Mutations in a nanobody designed against a Ferroplasma MaoC family dehydratase

Target dehydratase: MNKTIVVTGSRTITEADIIMFAGISGDTHPATTNREYAANTSINGKIIAHGLLVISVSEGLFVMTNYYDWERIPLVTLGFENVRFPNPVFQGDTIHSEISIVSTRNSRSQKDKKVIVFHVEVKNQKGDTVCEYDHPLLVEVEEK

Starting nanobody: EVQLVESGGGLVQAGGSLRLSCVASGITISDNLLAWYRQPPGNERDWVATIIFALRRYADSVKGRFTVSRDNAKNTLYLQMNSLEPEDTATYYCWDYQADIWGQGTLVTVSS

Predicted starting complex, target first:
Amino acid sequence: MNKTIVVTGSRTITEADIIMFAGISGDTHPATTNREYAANTSINGKIIAHGLLVISVSEGLFVMTNYYDWERIPLVTLGFENVRFPNPVFQGDTIHSEISIVSTRNSRSQKDKKVIVFHVEVKNQKGDTVCEYDHPLLVEVEEK
Amino acid sequence: EVQLVESGGGLVQAGGSLRLSCVASGITISDNLLAWYRQPPGNERDWVATIIFALRRYADSVKGRFTVSRDNAKNTLYLQMNSLEPEDTATYYCWDYQADIWGQGTLVTVSS
Repeated sequence: MNKTIVVTGSRTITEADIIMFAGISGDTHPATTNREYAANTSINGKIIAHGLLVISVSEGLFVMTNYYDWERIPLVTLGFENVRFPNPVFQGDTIHSEISIVSTRNSRSQKDKKVIVFHVEVKNQKGDTVCEYDHPLLVEVEEK
Repeated sequence: EVQLVESGGGLVQAGGSLRLSCVASGITISDNLLAWYRQPPGNERDWVATIIFALRRYADSVKGRFTVSRDNAKNTLYLQMNSLEPEDTATYYCWDYQADIWGQGTLVTVSS
């Protein structure tokens, strides 16, 4: 188990966020868009956030820590790996991330770059893990 | 034995500059996440700056005044501190994330 290097700020996921994401993504499954459907199928009767919305918000929270100085140093997302959603996120839940480093390695194709594999664990206001994944990023070894 | 040794602290007038060094021995730090922390007198240890490869991150209180850097050939981490303020008075520590080790600290005192 790797040590946490940063705890992000938090963000409440609202029904408005979920509706906008459904519009952008085209994923309009009624669990995310229909209050009557959610009332009859959800454990607490609330609209559920898309898993991909949770990942998207968690990426934004990571950016806000300024580990990504993307305005000055190009970063390239190489993937999202081992993605799990152990618990749902409902509208009104507040989430934050706890971030650690899994590994570093050489870039296979670019000798002046390295890959940092971050682990991101997303938690709700009750401390439950709602999403977790490994996040390999391609990064410059030195500022140019 | 694995060690981090900080140096370069001292007394400086407000507005002045200092450069701190952290020399690592027993480990190679080039691929490691390294950080500077500081502990003001009577207070808890606060994060100051972090470096891994080209990525750098700074606490809001020091952004624009402090610069973290490293010299991999010398296995050394640096903290350049400019425009020093009395509030920067603290013992400064370096930390290696992967090895989970701290240096002994170097005292910086900023007088008005």

The site combined hydrophobic target strand residues, including Ile5, Leu75, Ile101, Ile116 and Val139, with loops around Lys3, Tyr67 and Glu142. The starting binder reached it mainly through CDR2, with further contacts from CDR1 and CDR3. Numbering is sequential along each chain, with no antibody scheme applied.

Every structure and binding outcome described here was computed rather than measured. Each candidate was made from, and compared with, the best design so far, termed the incumbent.

Candidate 1 changed binder Phe53 to Trp in CDR2, where the phenyl ring lay against target Thr104, Lys114, Ile116, Val139 and Val141. The predicted outcome was a large loss of affinity. No reliable pose emerged, so the larger ring may have been hard to accommodate in this background. The starting design was kept.

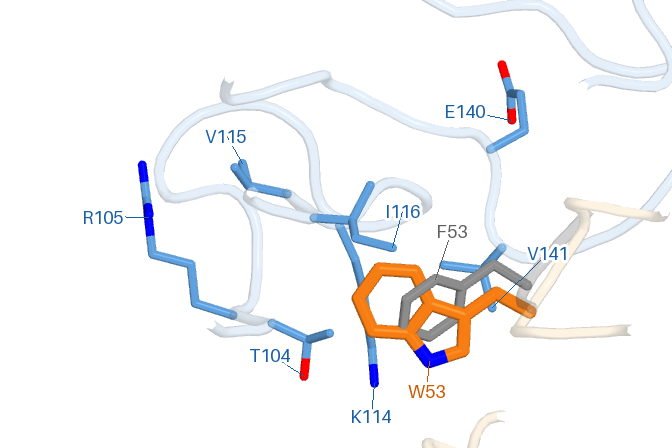
Binder Phe53 to Trp near target Thr104, Lys114, Ile116 and Val141, with the old side chain gray, the new one orange and target residues blue. Here and below, any dashes link polar atoms that lie close in one sampled model; the description keeps to bonds found in a majority of the models.

Candidate 2 changed binder Ala54 to Val in CDR2. The alanine touched target Ile73, Glu140, Glu142 and Glu143, and formed backbone hydrogen bonds with Glu140 and Val141. The mutation was expected to weaken the complex and was dropped. The binder could not be placed with confidence; a branched side chain may have hindered the close backbone approach.

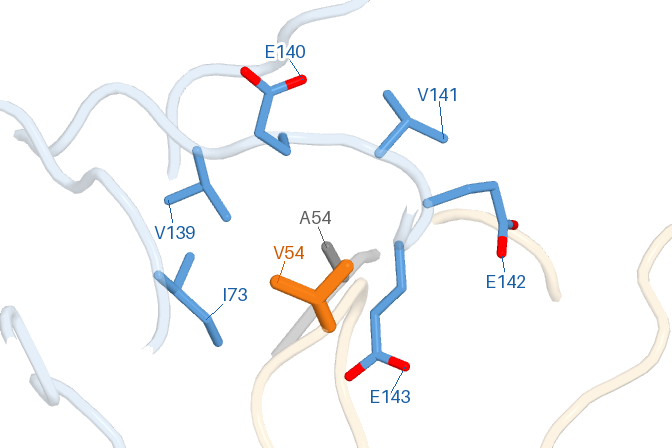
Binder Ala54 to Val near target Ile73 and Val139 through Glu143.

Candidate 3 combined binder Thr50 to Ala and Leu55 to Glu in CDR2 with Tyr97 to Lys in CDR3. The threonine touched target Tyr67; the leucine, Ile73, Leu75 and Val139; and the tyrosine, Lys3, Ile5 and Ile101. The computed outcome was a large loss of binding, and the set was discarded. No dependable pose was found. Placing charges against hydrophobic surface was a plausible cause, although no mutation was isolated.

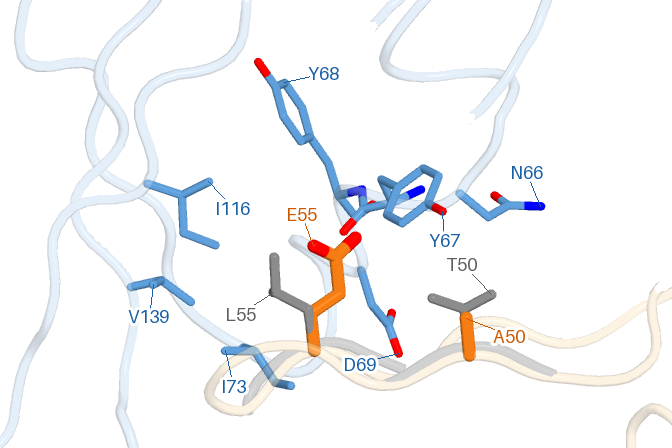
Binder Leu55 to Glu and Thr50 to Ala, laid onto the earlier pose near target Tyr67, Ile73 and Val139.

Candidate 4 combined binder Ala54 to Gly, Arg57 to Ile and Tyr97 to Phe. The alanine paired with target Glu140 and Val141, the CDR2 arginine touched Tyr67 and bonded to the Thr65 backbone, and the tyrosine bonded to the Lys3 and Ile101 backbones. Predicted affinity was about unchanged, and the incumbent stayed. In a shifted pose, the glycine only grazed the target, the isoleucine met target Val6 and Tyr67, and the phenylalanine kept only Ile101. New backbone bonds from binder Tyr37 and Trp47 to target Thr4 and Ile5 may have offset the losses.

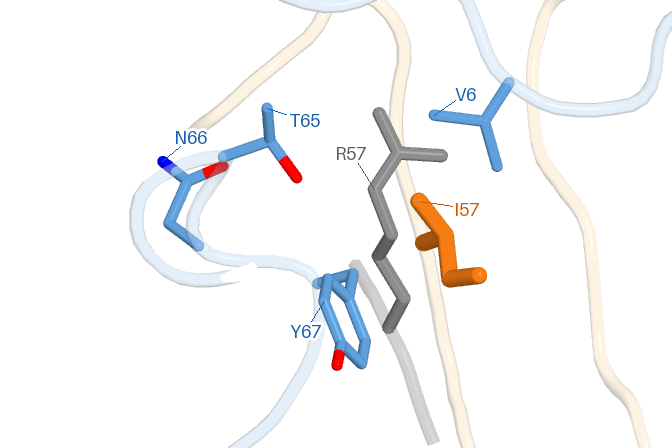
Binder Arg57 to Ile near target Val6, Thr65 and Tyr67.

Candidate 5 changed binder Arg57 to Met alone, replacing the charged residue beside target Thr65 and Tyr67. This was expected to strengthen the complex greatly, and the candidate became the incumbent. The pose shifted, and the methionine settled against target Val6, Phe62 and Thr65. Binder framework residues Tyr37 and Trp47 bonded to the backbone of target Thr4 and Ile5, while binder Asp31 lost its salt bridge to target Lys114. A flexible, unbranched hydrophobic chain probably suited this patch, reaching target Phe62 as isoleucine had not.

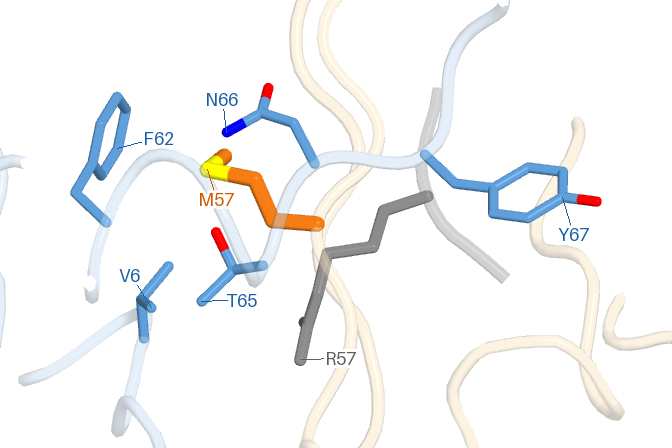
Binder Arg57 to Met near target Val6, Phe62 and Thr65.

Candidate 6 changed binder Leu55 to Phe, at a position now resting on target Leu75 and Phe118. The modelled outcome was a loss of binding, so leucine was retained. The ring kept both partners and added target Phe62 and Asn66, while binder Arg56 stopped packing against target Glu143. These contacts did not clearly explain the loss.

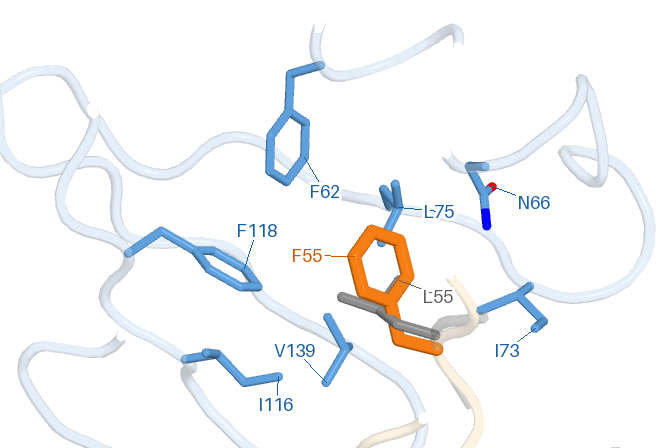
Binder Leu55 to Phe near target Phe62, Asn66, Leu75 and Phe118.

Candidate 7 changed binder Tyr58 to Val in CDR2, where the backbone was hydrogen-bonded to that of target Thr65. The prediction was essentially no change in affinity, and tyrosine stayed. The bond persisted, presumably because it did not depend on the side chain.

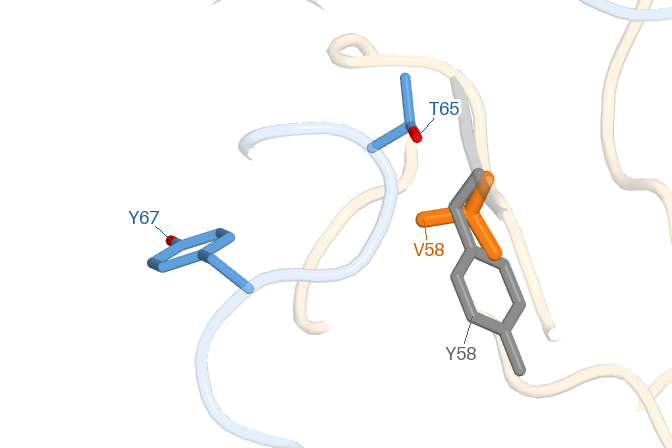
Binder Tyr58 to Val near target Thr65 and Tyr67.

Candidate 8 changed binder Thr50 to Val. The threonine was hydrogen-bonded to the backbone of target Ile5. The mutation was expected to strengthen the complex and was carried forward. Valine only brushed target Ile5 and Val6, but binder Tyr37 gained a bond to the Ile5 backbone, while binder Trp47 moved its bond to target Val7 and met Thr65. The benefit may have come through this framework adjustment.

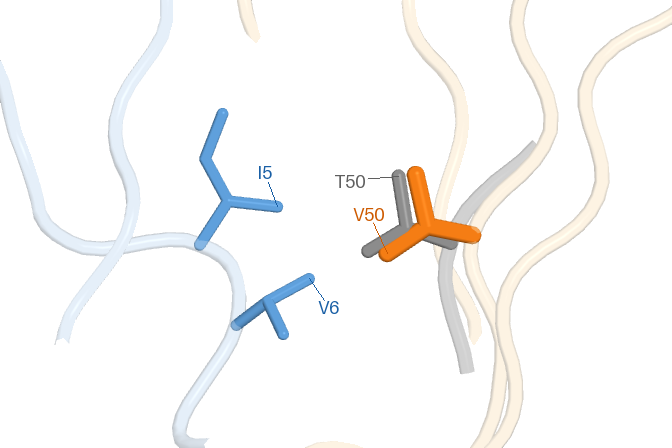
Binder Thr50 to Val near target Ile5 and Val6.

Candidate 9 changed binder Ala54 to Pro. The alanine paired with the backbone of target Glu140 and also touched Glu142 and Glu143. The computed outcome was a large loss of binding, and alanine was kept. Proline lay against target Ile73 and Val139 without the backbone bond, probably because it lacks an amide hydrogen and constrains the loop.

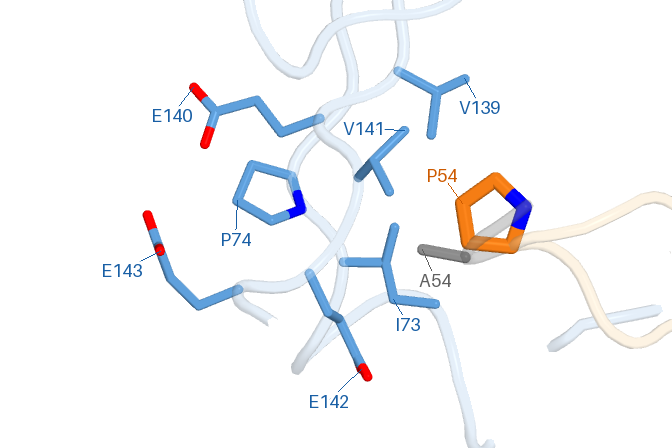
Binder Ala54 to Pro near target Ile73, Val139 and Glu140.

Candidate 10 combined binder Leu33 to Ile in CDR1 with Phe53 to Trp and Arg56 to Leu in CDR2. The original leucine touched target Ile5 and Ile101, the phenylalanine touched Lys114, Ile116 and Val141, and the arginine formed a salt bridge with Glu143. The predicted outcome was a gain of affinity, and all three were adopted. The isoleucine kept target Ile101, the tryptophan added Thr104, Val115 and Val139, and the new leucine paired with the Tyr67 backbone. Since tryptophan had fared poorly in candidate 1, its fit probably depended on the shifted pose or the accompanying mutations.

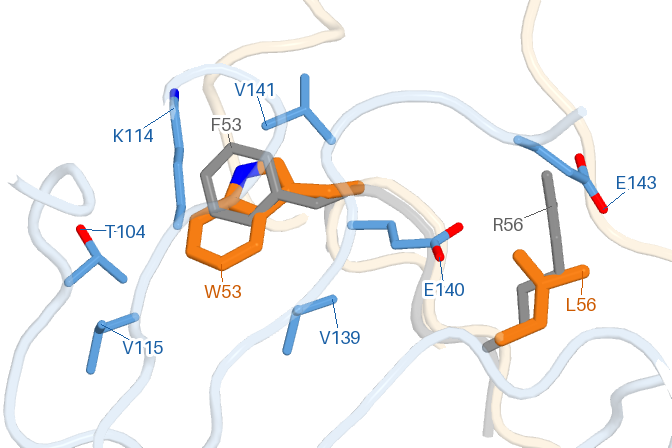
Binder Phe53 to Trp and Arg56 to Leu near target Thr104, Lys114, Val141 and Glu143.

Candidate 11 changed binder Leu55 to Lys, where leucine contacted target Asn66, Leu75 and Phe118. This was expected to weaken the complex greatly and was rejected. Lysine bonded to the target Ile73 backbone and kept Leu75 but left Phe118, and binder Leu56 lost its pairing with target Tyr67. A charge was probably ill suited to this largely hydrophobic spot.

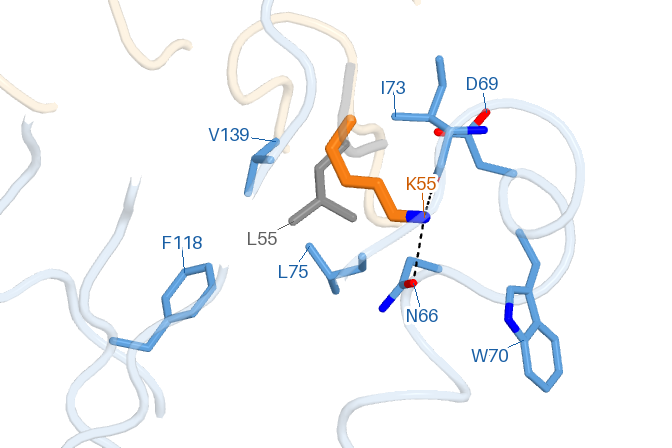
Binder Leu55 to Lys near target Asn66, Ile73, Leu75 and Phe118.

Candidate 12 changed binder Trp95 to Ile in CDR3, where the indole rested on target Lys3 and Ile5. The modelled outcome was a large loss of binding, so tryptophan remained. Isoleucine made no consistent contact, the pose moved, and binder Tyr37 and Trp47 lost contacts. The large ring may have helped seat the binder against the target's N-terminal strand.

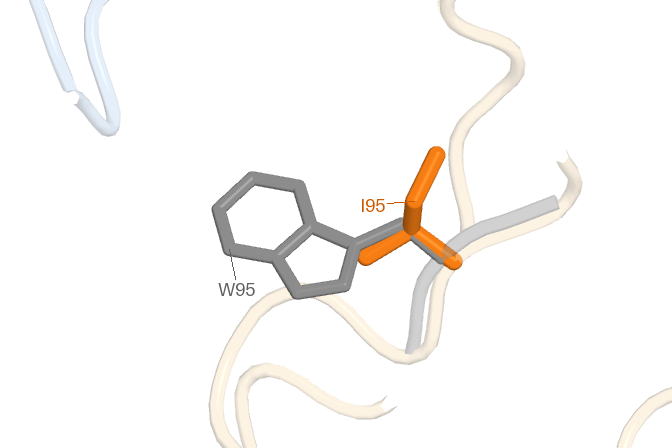
Binder Trp95 to Ile, with the earlier binder laid onto the candidate's pose.

Candidate 13 changed binder Tyr58 to Phe. The tyrosine paired with the target Thr65 backbone and now also leaned on Tyr67. No real change in affinity was predicted, and the incumbent stood. Both contacts survived, suggesting that the hydroxyl contributed little.

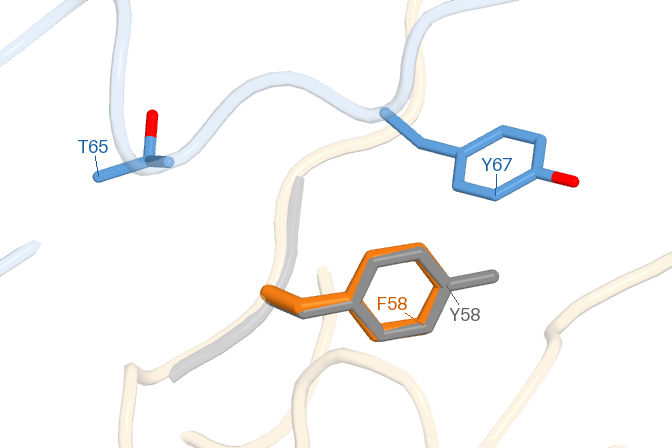
Binder Tyr58 to Phe near target Thr65 and Tyr67.

Candidate 14 combined binder Ala54 to Lys, Leu55 to Thr and Trp95 to His. The alanine paired with target Glu140; the leucine touched Asn66, Leu75 and Phe118; and the tryptophan touched Lys3 and Ile5. The set was expected to weaken the complex greatly and was discarded. No trustworthy pose resulted. Making three hydrophobic positions more polar was a likely cause, although their shares could not be separated.

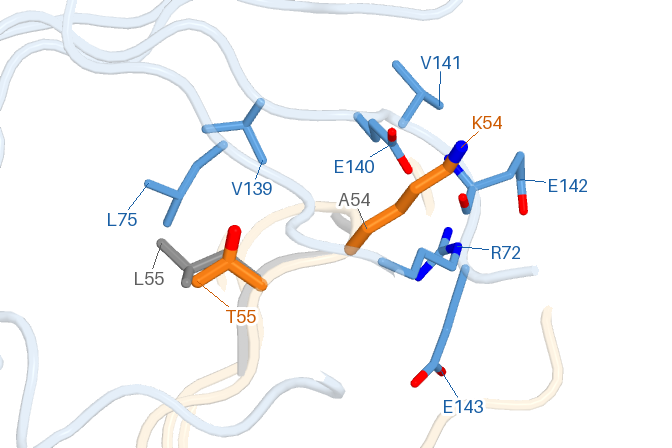
Binder Ala54 to Lys and Leu55 to Thr, laid onto the earlier pose near target Leu75, Val139 and Glu140.

Candidate 15 combined binder Trp53 to Ile, Ala54 to Val and Leu56 to Lys. The tryptophan covered the patch around target Ile116, while the alanine and leucine paired with the Glu140 and Tyr67 backbones, respectively. The computed outcome was a loss of binding, and none was kept. Isoleucine retained only target Lys114, Ile116 and Val141, valine touched Ile73, Glu142 and Glu143, and lysine formed a salt bridge with Glu143. That bridge apparently did not compensate for reduced packing at binder position 53 and the loss of both backbone pairings.

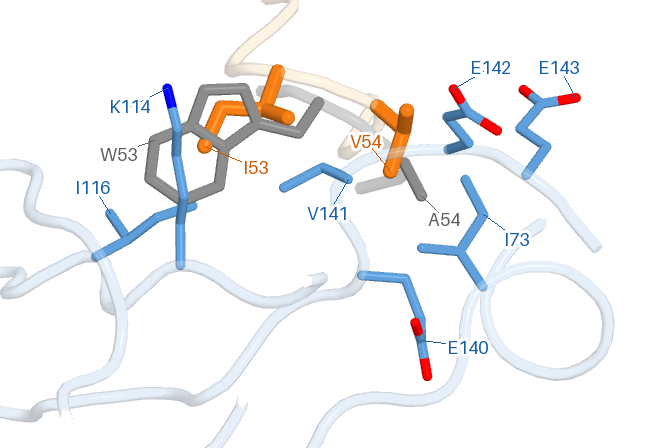
Binder Trp53 to Ile and Ala54 to Val near target Ile73, Lys114, Ile116 and Glu140.

The best design overall was candidate 10, carrying Leu33 to Ile, Thr50 to Val, Phe53 to Trp, Arg56 to Leu and Arg57 to Met. It had a confidently modelled interface and was predicted to bind far better than the starting nanobody.

Final nanobody: EVQLVESGGGLVQAGGSLRLSCVASGITISDNILAWYRQPPGNERDWVAVIIWALLMYADSVKGRFTVSRDNAKNTLYLQMNSLEPEDTATYYCWDYQADIWGQGTLVTVSS

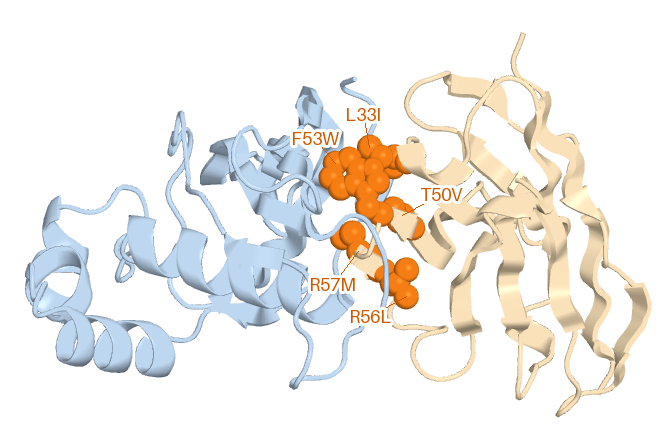
The final complex, with the target pale blue, the binder pale orange and the mutated side chains as orange spheres.

For this target, the predictions favored a hydrophobic CDR2 supported by hydrogen bonds to the target backbone, including those from binder Tyr37, Trp47 and Tyr97. The clearest preference was for flexible Met57 against target Val6, Phe62 and Thr65. They also favored small Ala54 paired with target Glu140, aliphatic Leu55 on target Leu75 and Phe118, large Trp95 on target Lys3 and Ile5, and valine over threonine at binder position 50. Binder Trp53 was favored only in the later pose, alongside Ile33 and Leu56, while position 58 tolerated valine or phenylalanine. The predictions disfavored proline or valine at binder position 54, a charge or a phenyl ring at 55, and a smaller side chain at 95.